A binder for this site on cytochrome c from Alphaproteobacteria has to fit a helical surface where aromatic and aliphatic side chains lie among amides and charges. Covering the oily groups is favorable, but any polar group stripped of water needs a new partner.

Target sequence: MSYCTILPQLIAAALFLLGPSPAFAEELALPPGAETAGNALPGEIMLRAAPLMQAGRGDEATFWFYAGQLRWRSRLNGGPAQDPTGEPALFSSLFETLGPPINNWAFGDIPKLERTIDAVLLWDAHYPDPSLDPVVHERMRAGLRDLRDQIGREAGMIRAERASRGLENR

Starting minibinder, the first reference: MSKERKELRKELKELKKRFEPALRWLFPGFDDDDDDDDSILASMLFSIYRQFGLSEKYKRIVLKFMY

A model of the two together, with the target as the first chain:
């Protein structure tokens, strides 16, 4: 009998109709468009960072850079081996292009960077991408948490090195 | 291997241990066995410097193994 089949469909429809609201994104100080970005491809998410960084909106650029990385790393590590000249090469090219300038901005305020990574993790949980392998994705989420924690542990050394190089410490 | 290079290799391994979370984030398949090649480990640690700009000391150490 299909009674159990109907129940999952009704639950899915209800969740779709009651989906995350703009108020959740504003309460957590997520960037504009965060509430609709959950279905975007990881490369599209990551590319949002480029014009924002160019416009001087570094904290928003940092959010999208880490959000896109989280999803893209999960996608690349969750499937069969891929042609290394295809999507993996595109990710590496974009990461190597955007990473240095965005991280140079972000590491200028380490407590803010830690809060930005926290916001990425909360965004990811609230607006999930169901196409990702959940075991691989949780591994990538744990890796991002561990990175955040290491950045915090190294904060003193990072600030001292930046000061010795004349780089900004906000 | 000279005494200087043995000391630099020891520092390289200490950097690996210290920055393991960043290494695993950048290279999710990273394994302790993958660090047996000093130049491969140095390339990975250089990515940490490039992305996060951590320490100029680390950059100098890593560059000696990349060239």
């Amino acid at each position: 009998m299909s009674y159990c089949t109907i129940l999952p469909q009704l639950i899915a429809a209800a969740l779709f109709l009651l989906g995350p609201s703009p108020a959740f994104a504003e309460e957590l100080a997520l960037p504009p468009g965060a509430e609709t970005a959950g279905n975007a491809l990881p490369g599209e998410i990551m590319l949002r960072a480029a014009p924002l960084m160019q416009a001087g909106r570094g904290d928003e650029a940092t959010f999208w850079f880490y959000a896109g990385q989280l999803r893209w790393r999960s996608r690349l590590n969750g499937g069969p081996a891929q042609d290394p000249t295809g999507e993996p090469a595109l990710f590496s090219s974009l990461f190597e292009t955007l990473g240095p300038p965005i991280n140079n901005w972000a590491f200028g305020d380490i407590p803010k960077l830690e809060r930005t990574i926290d916001a990425v993790l909360l965004w990811d949980a609230h607006y999930p991408d169901p196409s990702l392998d959940p075991v691989v994705h949780e591994r990538m989420r744990a890796g991002l948490r561990d990175l955040r924690d290491q950045i915090g542990r190294e904060a003193g050394m990072i600030r001292a090195e930046r000061a010795s190089r004349g780089l900004e410490n906000r | 291997m000279s005494k200087e290079r043995k000391e630099l290799r020891k520092e390289l391994k200490e950097l690996k241990k210290r920055f393991e979370p960043a290494l695993r984030w950048l290279f999710p398949g990273f394994d302790d066995d993958d660090d047996d090649d000093d130049s491969i480990l140095a390339s990975m640690l250089f990515s940490i410097y490039r992305q996060f700009g951590l320490s100029e000391k680390y950059k100098r150490i890593v560059l000696k193994f990349m060239y």

All structures and outcomes here are computed predictions, not measurements, and real binding may differ. Each candidate is made from and compared with the reference, the best design so far. Edits are always in the 67-residue binder; higher residue numbers belong to the target, and its lower-numbered residues are identified as they appear.

## Candidate 1

Q: What does Leu26Phe/Gln51Ile, in helices 1 and 2, do?

A: Computed binding goes down. Both new side chains reach Phe107, but position 26 loses its backbone hydrogen bond to Arg73, and position 51 its bonds to Phe95 and Asn103. The salt bridge from binder Arg50 to Glu96 also disappears. Here, the added packing may not repay the polar losses.

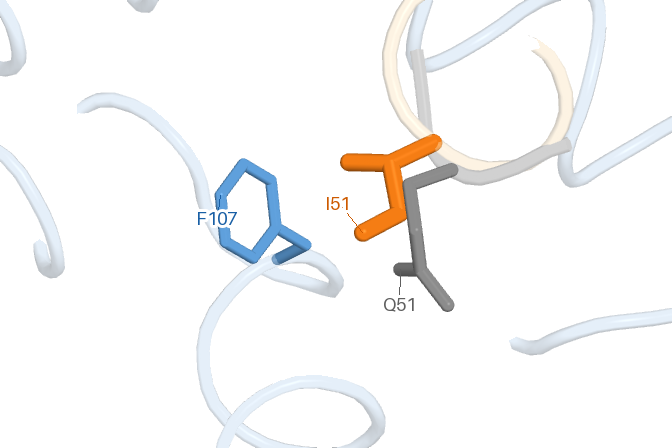
Gln51Ile beside target Phe107, with the old binder overlaid on the new pose: old side chain gray, new orange, target blue. Throughout, dashed lines are the polar contacts of just the one model drawn; the text goes by what most predictions agree on, which may be fewer bonds.

## Candidate 2

Q: How does Arg24Val/Tyr67Gln, in helix 1 and at the C-terminus, fare?

A: It scores below the reference. The binder shifts, and the Val24 backbone bonds to Arg73. However, Leu26 leaves Arg73 and Phe95, and Trp25 trades its hydrogen bond with Gln69 for one with Gly143, possibly a poor exchange. Position 67 has no lasting contact either way.

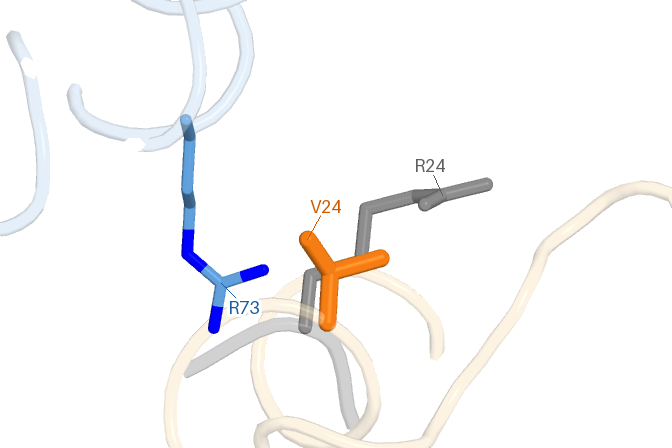
Arg24Val near target Arg73, with the old binder overlaid on the new pose.

## Candidate 3

Q: What follows from Arg18Lys/Phe19Leu in helix 1?

A: Computed binding drops sharply. Lys18 keeps the backbone bond to Gln150 but lacks arginine's salt bridge to Glu154, while Leu19 loses the ring's packing against Glu154 and Met157. Preserving charge and hydrophobicity seems insufficient without the same reach and shape.

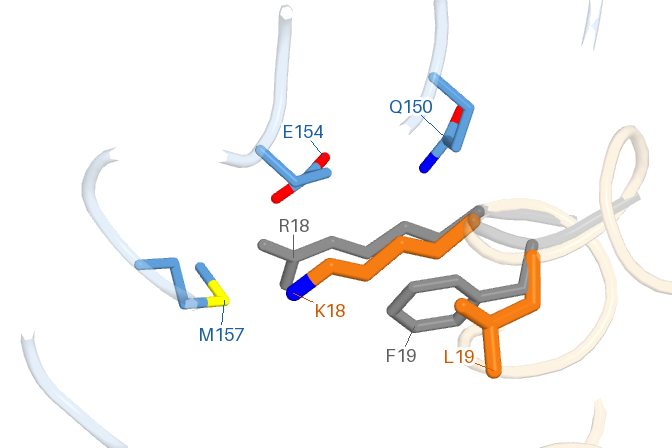
Arg18Lys/Phe19Leu with target Gln150, Glu154 and Met157.

## Candidate 4

Q: Where does Trp25Glu/Phe52Asn, in helices 1 and 2, rank?

A: Far below the reference, with no reliable placement on the target. Trp25 ordinarily nestles among Leu70, Arg73, Leu144 and Leu147, while Phe52 meets Asn103, Phe107 and Leu147. Smaller, polar side chains probably cannot cover these largely nonpolar surfaces.

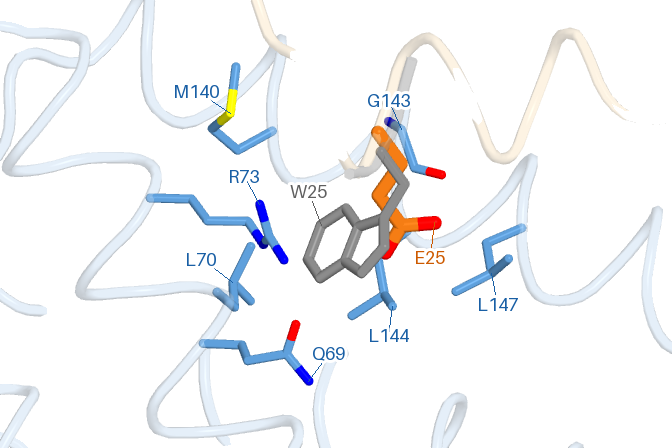
Trp25Glu overlaid on the reference pose, among target Leu70, Arg73, Leu144 and Leu147.

## Candidate 5

Q: How does Tyr49Gly/Gln51Ile, in helix 2, compare?

A: It outperforms the reference in silico, and both edits carry forward. Ile51 gives up glutamine's hydrogen bonds to lie against Phe107, a natural partner for a hydrocarbon side chain. Position 49 only grazes the target before and after. The binder shifts, bringing Pro21 onto Leu147 and the Arg24 backbone to Arg73. Since candidate 1 also contains Ile51, the accompanying edit appears to matter.

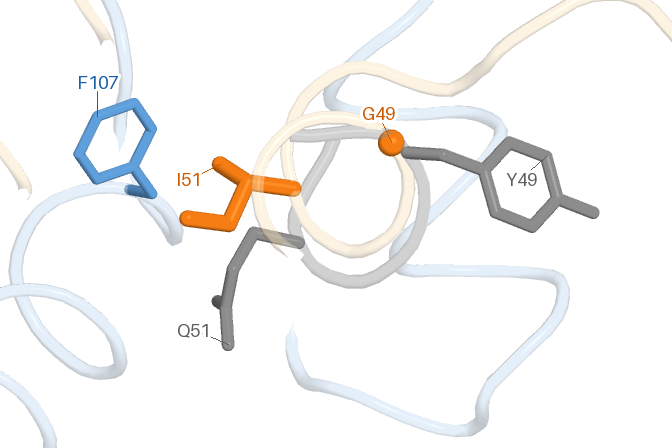
Tyr49Gly/Gln51Ile with target Phe107, the old binder overlaid on the new pose.

## Candidate 6

Q: What is the effect of Ala22Val/Arg24Lys in helix 1?

A: The candidate scores far below the reference. Lys24 retains the backbone bond to Arg73. Where the Ala22 backbone bonds to Gln150, valine instead presses against Leu147 and Gln150, and binder Phe52 loses touch with Gln150. The branched side chain may crowd a tight spot.

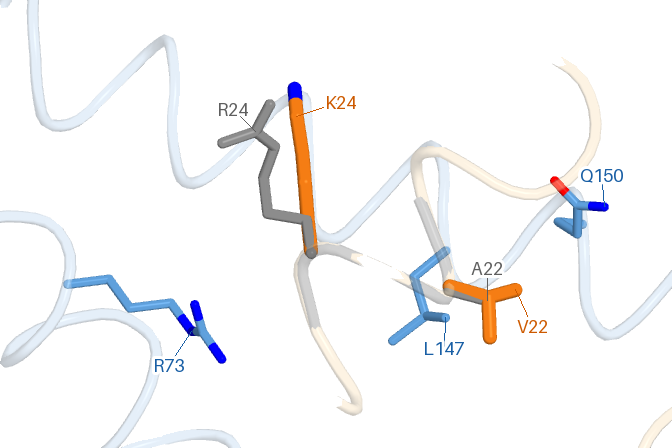
Ala22Val/Arg24Lys with target Arg73, Leu147 and Gln150.

## Candidate 7

Q: What happens with Arg18Tyr/Phe19Tyr/Phe52Arg, across helices 1 and 2?

A: Computed binding falls steeply. The salt bridge to Glu154 passes from position 18 to Arg52, which loses phenylalanine's packing against Gln150 and Ile151. Tyr18 hydrogen-bonds to Glu154, and Tyr19 now only brushes Gln150. Placing a charge between Phe107 and Ile158 may cost more than the bridge returns.

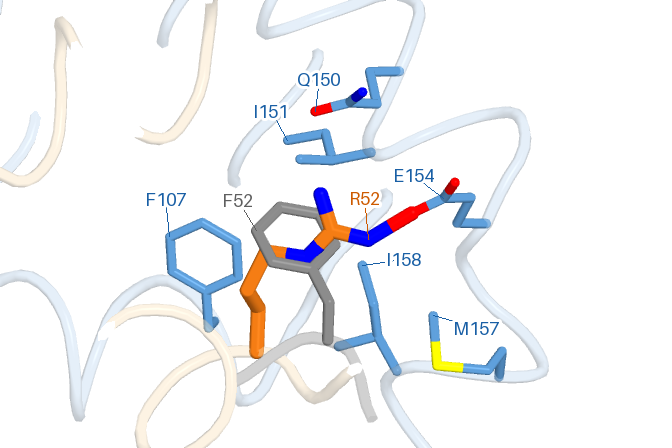
Phe52Arg among target Phe107, Ile151, Glu154 and Ile158.

## Candidate 8

Q: How does Phe19Thr/Ala22Tyr/Leu26Trp, all in helix 1, perform?

A: It underperforms badly in silico. Thr19 loses Gln150, Tyr22 reaches Leu147, Gln150 and Glu154, and position 26 moves from Phe107 to Phe95. The binder is displaced and its Phe52 also leaves Gln150, suggesting that the larger rings disturb the existing fit.

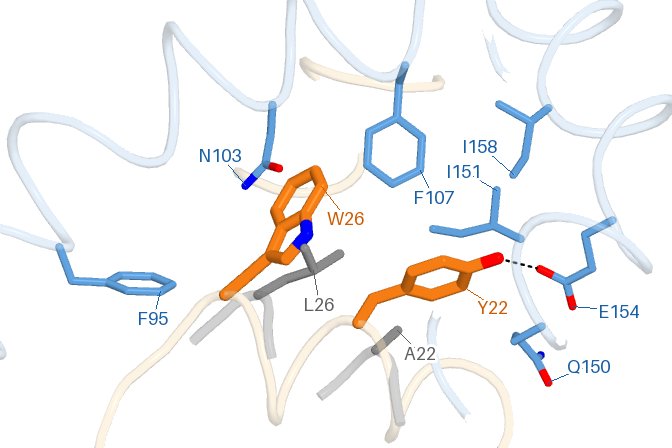
Ala22Tyr/Leu26Trp with target Phe95, Phe107, Gln150 and Glu154.

## Candidate 9

Q: What comes of Phe19His/Trp25Phe/Phe52Leu, in helices 1 and 2?

A: Computed binding goes far down, and the bound arrangement is uncertain. In the reference, Phe19 rests on Gln150, Trp25 donates a hydrogen bond to the Gly143 backbone, and Phe52 spans Phe107, Ile151 and Ile158. The replacements at 25 and 52 remain hydrophobic, so size and shape may matter too.

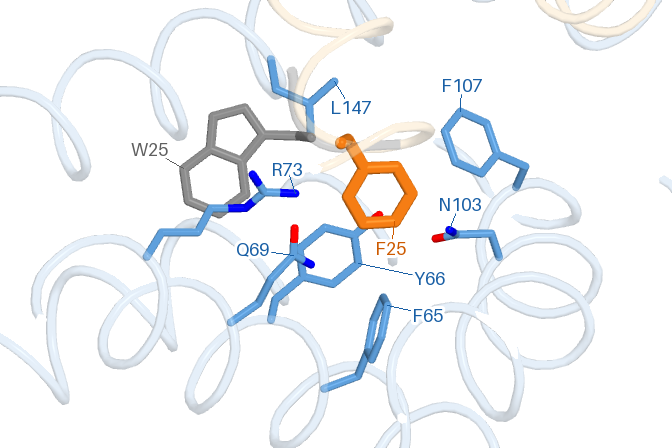
Trp25Phe overlaid on the reference pose, near target Tyr66, Gln69, Arg73 and Leu147.

## Candidate 10

Q: Where does Arg24Val/Leu26Phe/Ile40Glu, in helices 1 and 2, rank?

A: It scores above the reference and replaces it, with all three edits kept. Phe26 retains leucine's contact with Phe107 and adds Asn103. Val24 preserves the backbone bond to Arg73, and position 40 stays off the interface. Binder Trp25 loses its Gly143 bond but reaches target Tyr66, and Phe52 gains a backbone bond with Ile158. Fuller packing is a plausible cause, although no edit is isolated. Leu26Phe and Arg24Val each appear in an earlier losing candidate, so context seems important.

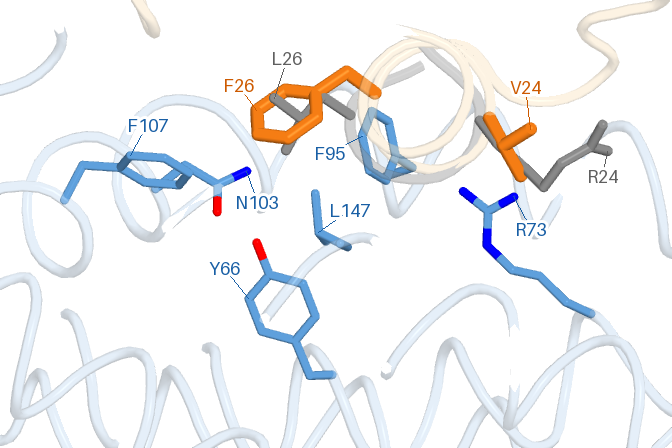
Arg24Val/Leu26Phe with target Arg73, Phe95, Asn103 and Phe107.

## Candidate 11

Q: What does Asp32Pro/Arg50Leu, in a loop and helix 2, do?

A: Computed binding holds about level. Leu50 keeps the backbone bond to Arg165 while shedding both arginine's packing and its like-charge repulsion there, changes that may cancel. Neither residue at 32 engages the target steadily.

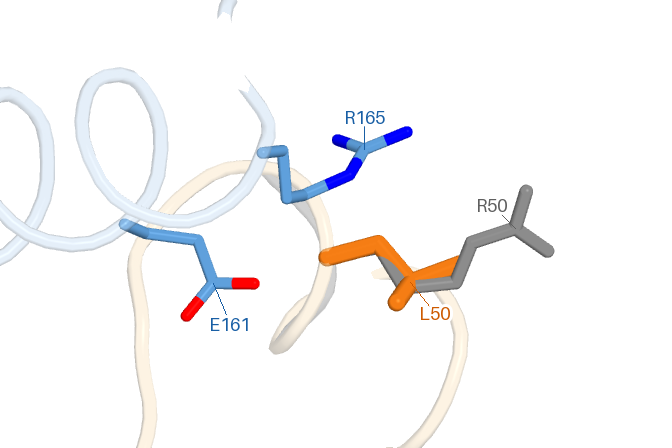
Arg50Leu beside target Glu161 and Arg165.

## Candidate 12

Q: How does Trp25Val/Phe26Lys/Arg50His, in helices 1 and 2, fare?

A: It scores far lower, and no dependable complex emerges. Valine is probably too small for the Trp25 pocket, and lysine puts a charge where Phe26 meets Phe107. The effect of changing Arg50, beside Arg165, cannot be separated from these.

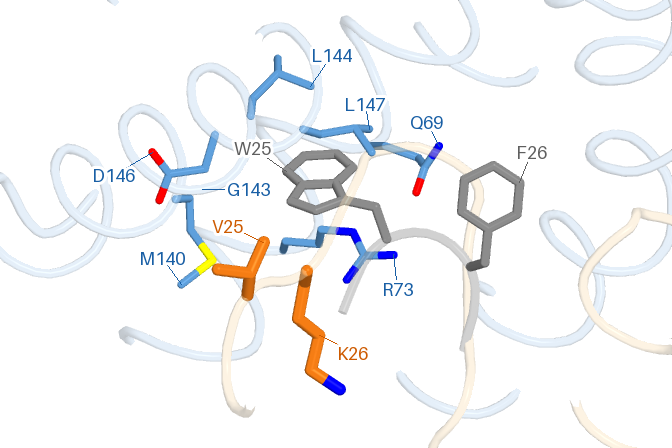
Trp25Val/Phe26Lys overlaid on the reference pose, near target Gln69, Arg73 and Leu147.

## Candidate 13

Q: What follows from Arg18Ile/Phe26Tyr/Gly53Val, in helix 1 and the loop after helix 2?

A: Computed binding plunges, leaving the binder's position unclear. Isoleucine cannot reproduce the Arg18 salt bridge to Glu154, and tyrosine adds a hydroxyl to the ring lying against Phe107. Gly53 only skims Met157 and Glu161, but valine could strain the loop. Any of these may contribute.

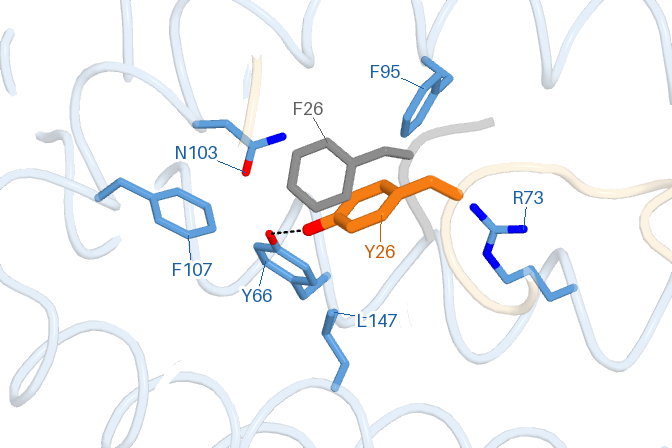
Phe26Tyr with target Phe95, Asn103 and Phe107.

## Candidate 14

Q: How does Pro28Asp/Ile51Asn/Leu63Lys, in a loop and helices 2 and 3, compare?

A: It underperforms by a wide margin in silico. Pro28 lies against Phe91 and Phe95; aspartate loses Phe95 and bonds to Ser92. Asn51 still touches Phe107, and position 63 remains off the interface. Polar groups probably suit these aromatic neighbors poorly, and a new salt bridge from binder Lys59 to Glu161 does not rescue the candidate.

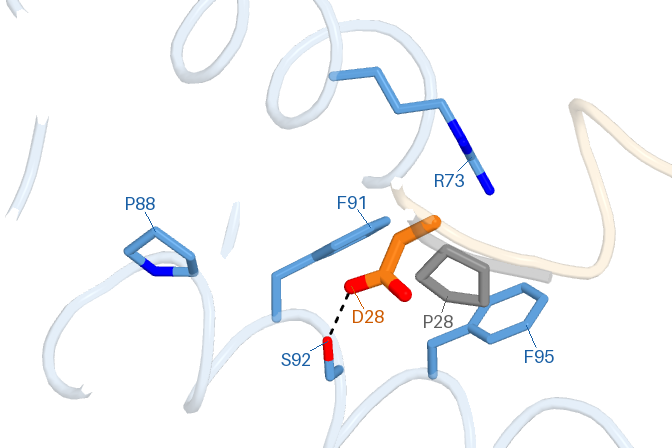
Pro28Asp with target Phe91, Ser92 and Phe95.

## Candidate 15

Q: What happens with Arg50Val/Phe52Leu/Gly53Ala, around the end of helix 2?

A: The candidate lands far below the reference, without a trustworthy pose. Leucine may underfill the space Phe52 occupies between Phe107, Ile151 and Ile158, and alanine may restrict the loop. As in candidate 9, Phe52Leu is suspect but not tested alone.

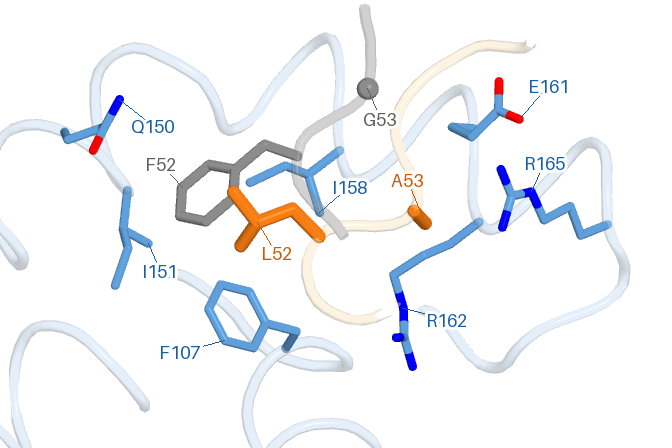
Phe52Leu/Gly53Ala with target Phe107, Ile151, Ile158 and Glu161.

## Candidate 16

Q: What is the effect of Phe19Gln/Ala22Met/Arg50Met, in helices 1 and 2?

A: Computed binding declines greatly, and the new contacts cannot be assigned. The edits remove the ring covering Gln150 and Glu154, enlarge position 22 beside Gln150, and neutralize the charge near Arg165. Crowding at 22 would fit the valine and tyrosine results as well.

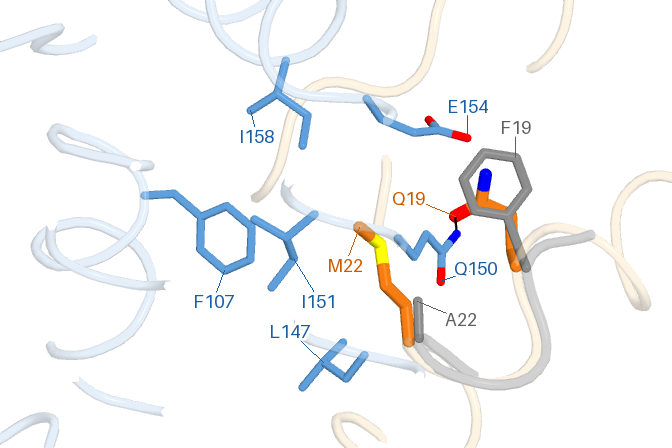
Phe19Gln/Ala22Met with target Leu147, Gln150 and Glu154.

## Candidate 17

Q: Where does Arg50Leu/Tyr67Gln, in helix 2 and at the C-terminus, rank?

A: About even with the reference. Leu50 again keeps only the backbone bond to Arg165, and position 67 finds no steady partner before or after. With candidate 11, this suggests that the Arg50 side chain is replaceable.

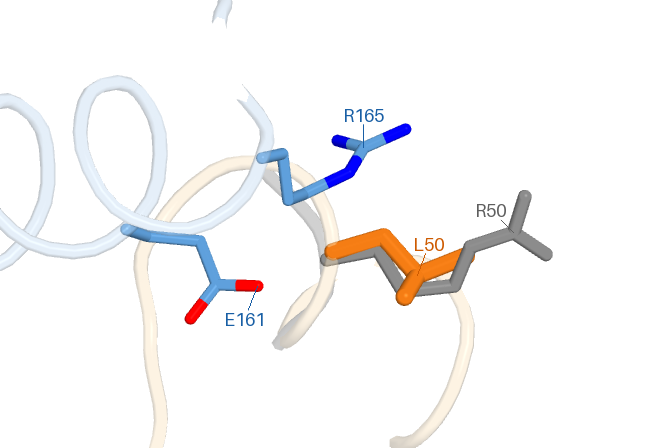
Arg50Leu near target Glu161 and Arg165.

## Candidate 18

Q: How does Trp25Gln/Phe26Asp, in helix 1, perform?

A: It underperforms severely in silico, with no settled binding mode. The rings that cover Leu70, Leu147 and Phe107 give way to an amide and a carboxylate, which likely fill less space and cost more to dehydrate.

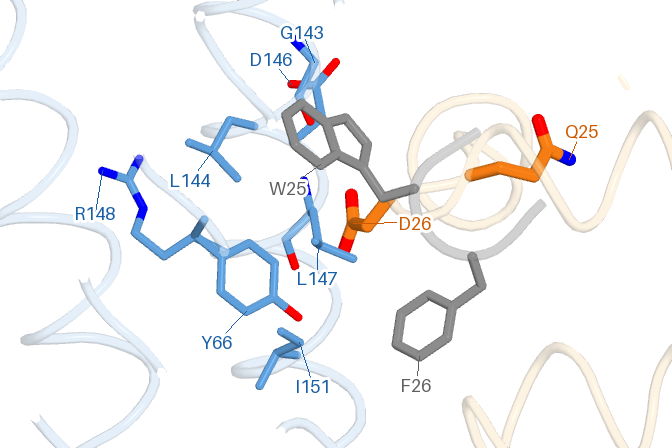
Trp25Gln/Phe26Asp overlaid on the reference pose, near target Tyr66, Leu144 and Leu147.

## Candidate 19

Q: What comes of Phe26Lys/Ile51Gln/Met66Lys, one edit in each helix?

A: Computed binding goes down. Lys26 loses Asn103 and Phe107 and scarcely reaches Phe95, while Gln51 stays against Phe107. Binder position 66 remains out of steady contact, and binder Lys59 gains a salt bridge to Glu161. Thinner hydrophobic cover on Phe107 may explain the decline.

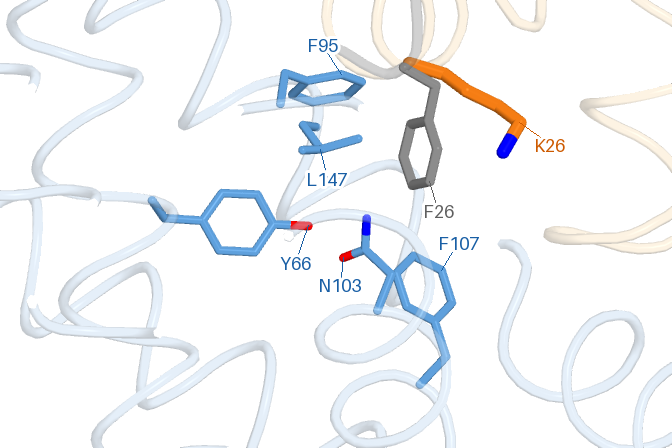
Phe26Lys with target Phe95, Asn103 and Phe107.

## What the target wants

The best design is candidate 10, which carries Arg24Val/Leu26Phe/Ile40Glu/Tyr49Gly/Gln51Ile relative to the start. It scores far above the starting design, and its interface is predicted with confidence.

Final sequence: MSKERKELRKELKELKKRFEPALVWFFPGFDDDDDDDDSELASMLFSIGRIFGLSEKYKRIVLKFMY

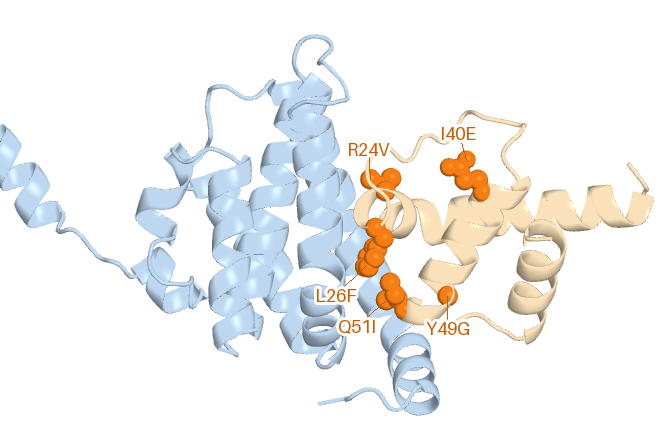
The final complex, with the target pale blue, the binder pale orange and side chains that differ from the start as orange spheres.

The predictions favor large aromatic anchors on the binder: Trp25 in the pocket lined by target Tyr66, Leu70, Leu144 and Leu147, and Phe52 among Phe107, Ile151 and Ile158. Around them, they favor nonpolar side chains against the target's rings, with Phe26 and Ile51 on Phe107 and Pro28 on Phe91 and Phe95. Along helix 1, the preferred pattern is Arg18 paired with Glu154, Phe19 over Gln150 and Glu154, and a small Ala22. Positions 24 and 50 hydrogen-bond through their backbones and appear more tolerant.

Because every candidate combines edits, these preferences are inferences. The predictions argue against shrinking the anchors, adding bulk at 22, or trading hydrophobic packing for polar or charged groups, even when a new hydrogen bond or salt bridge results.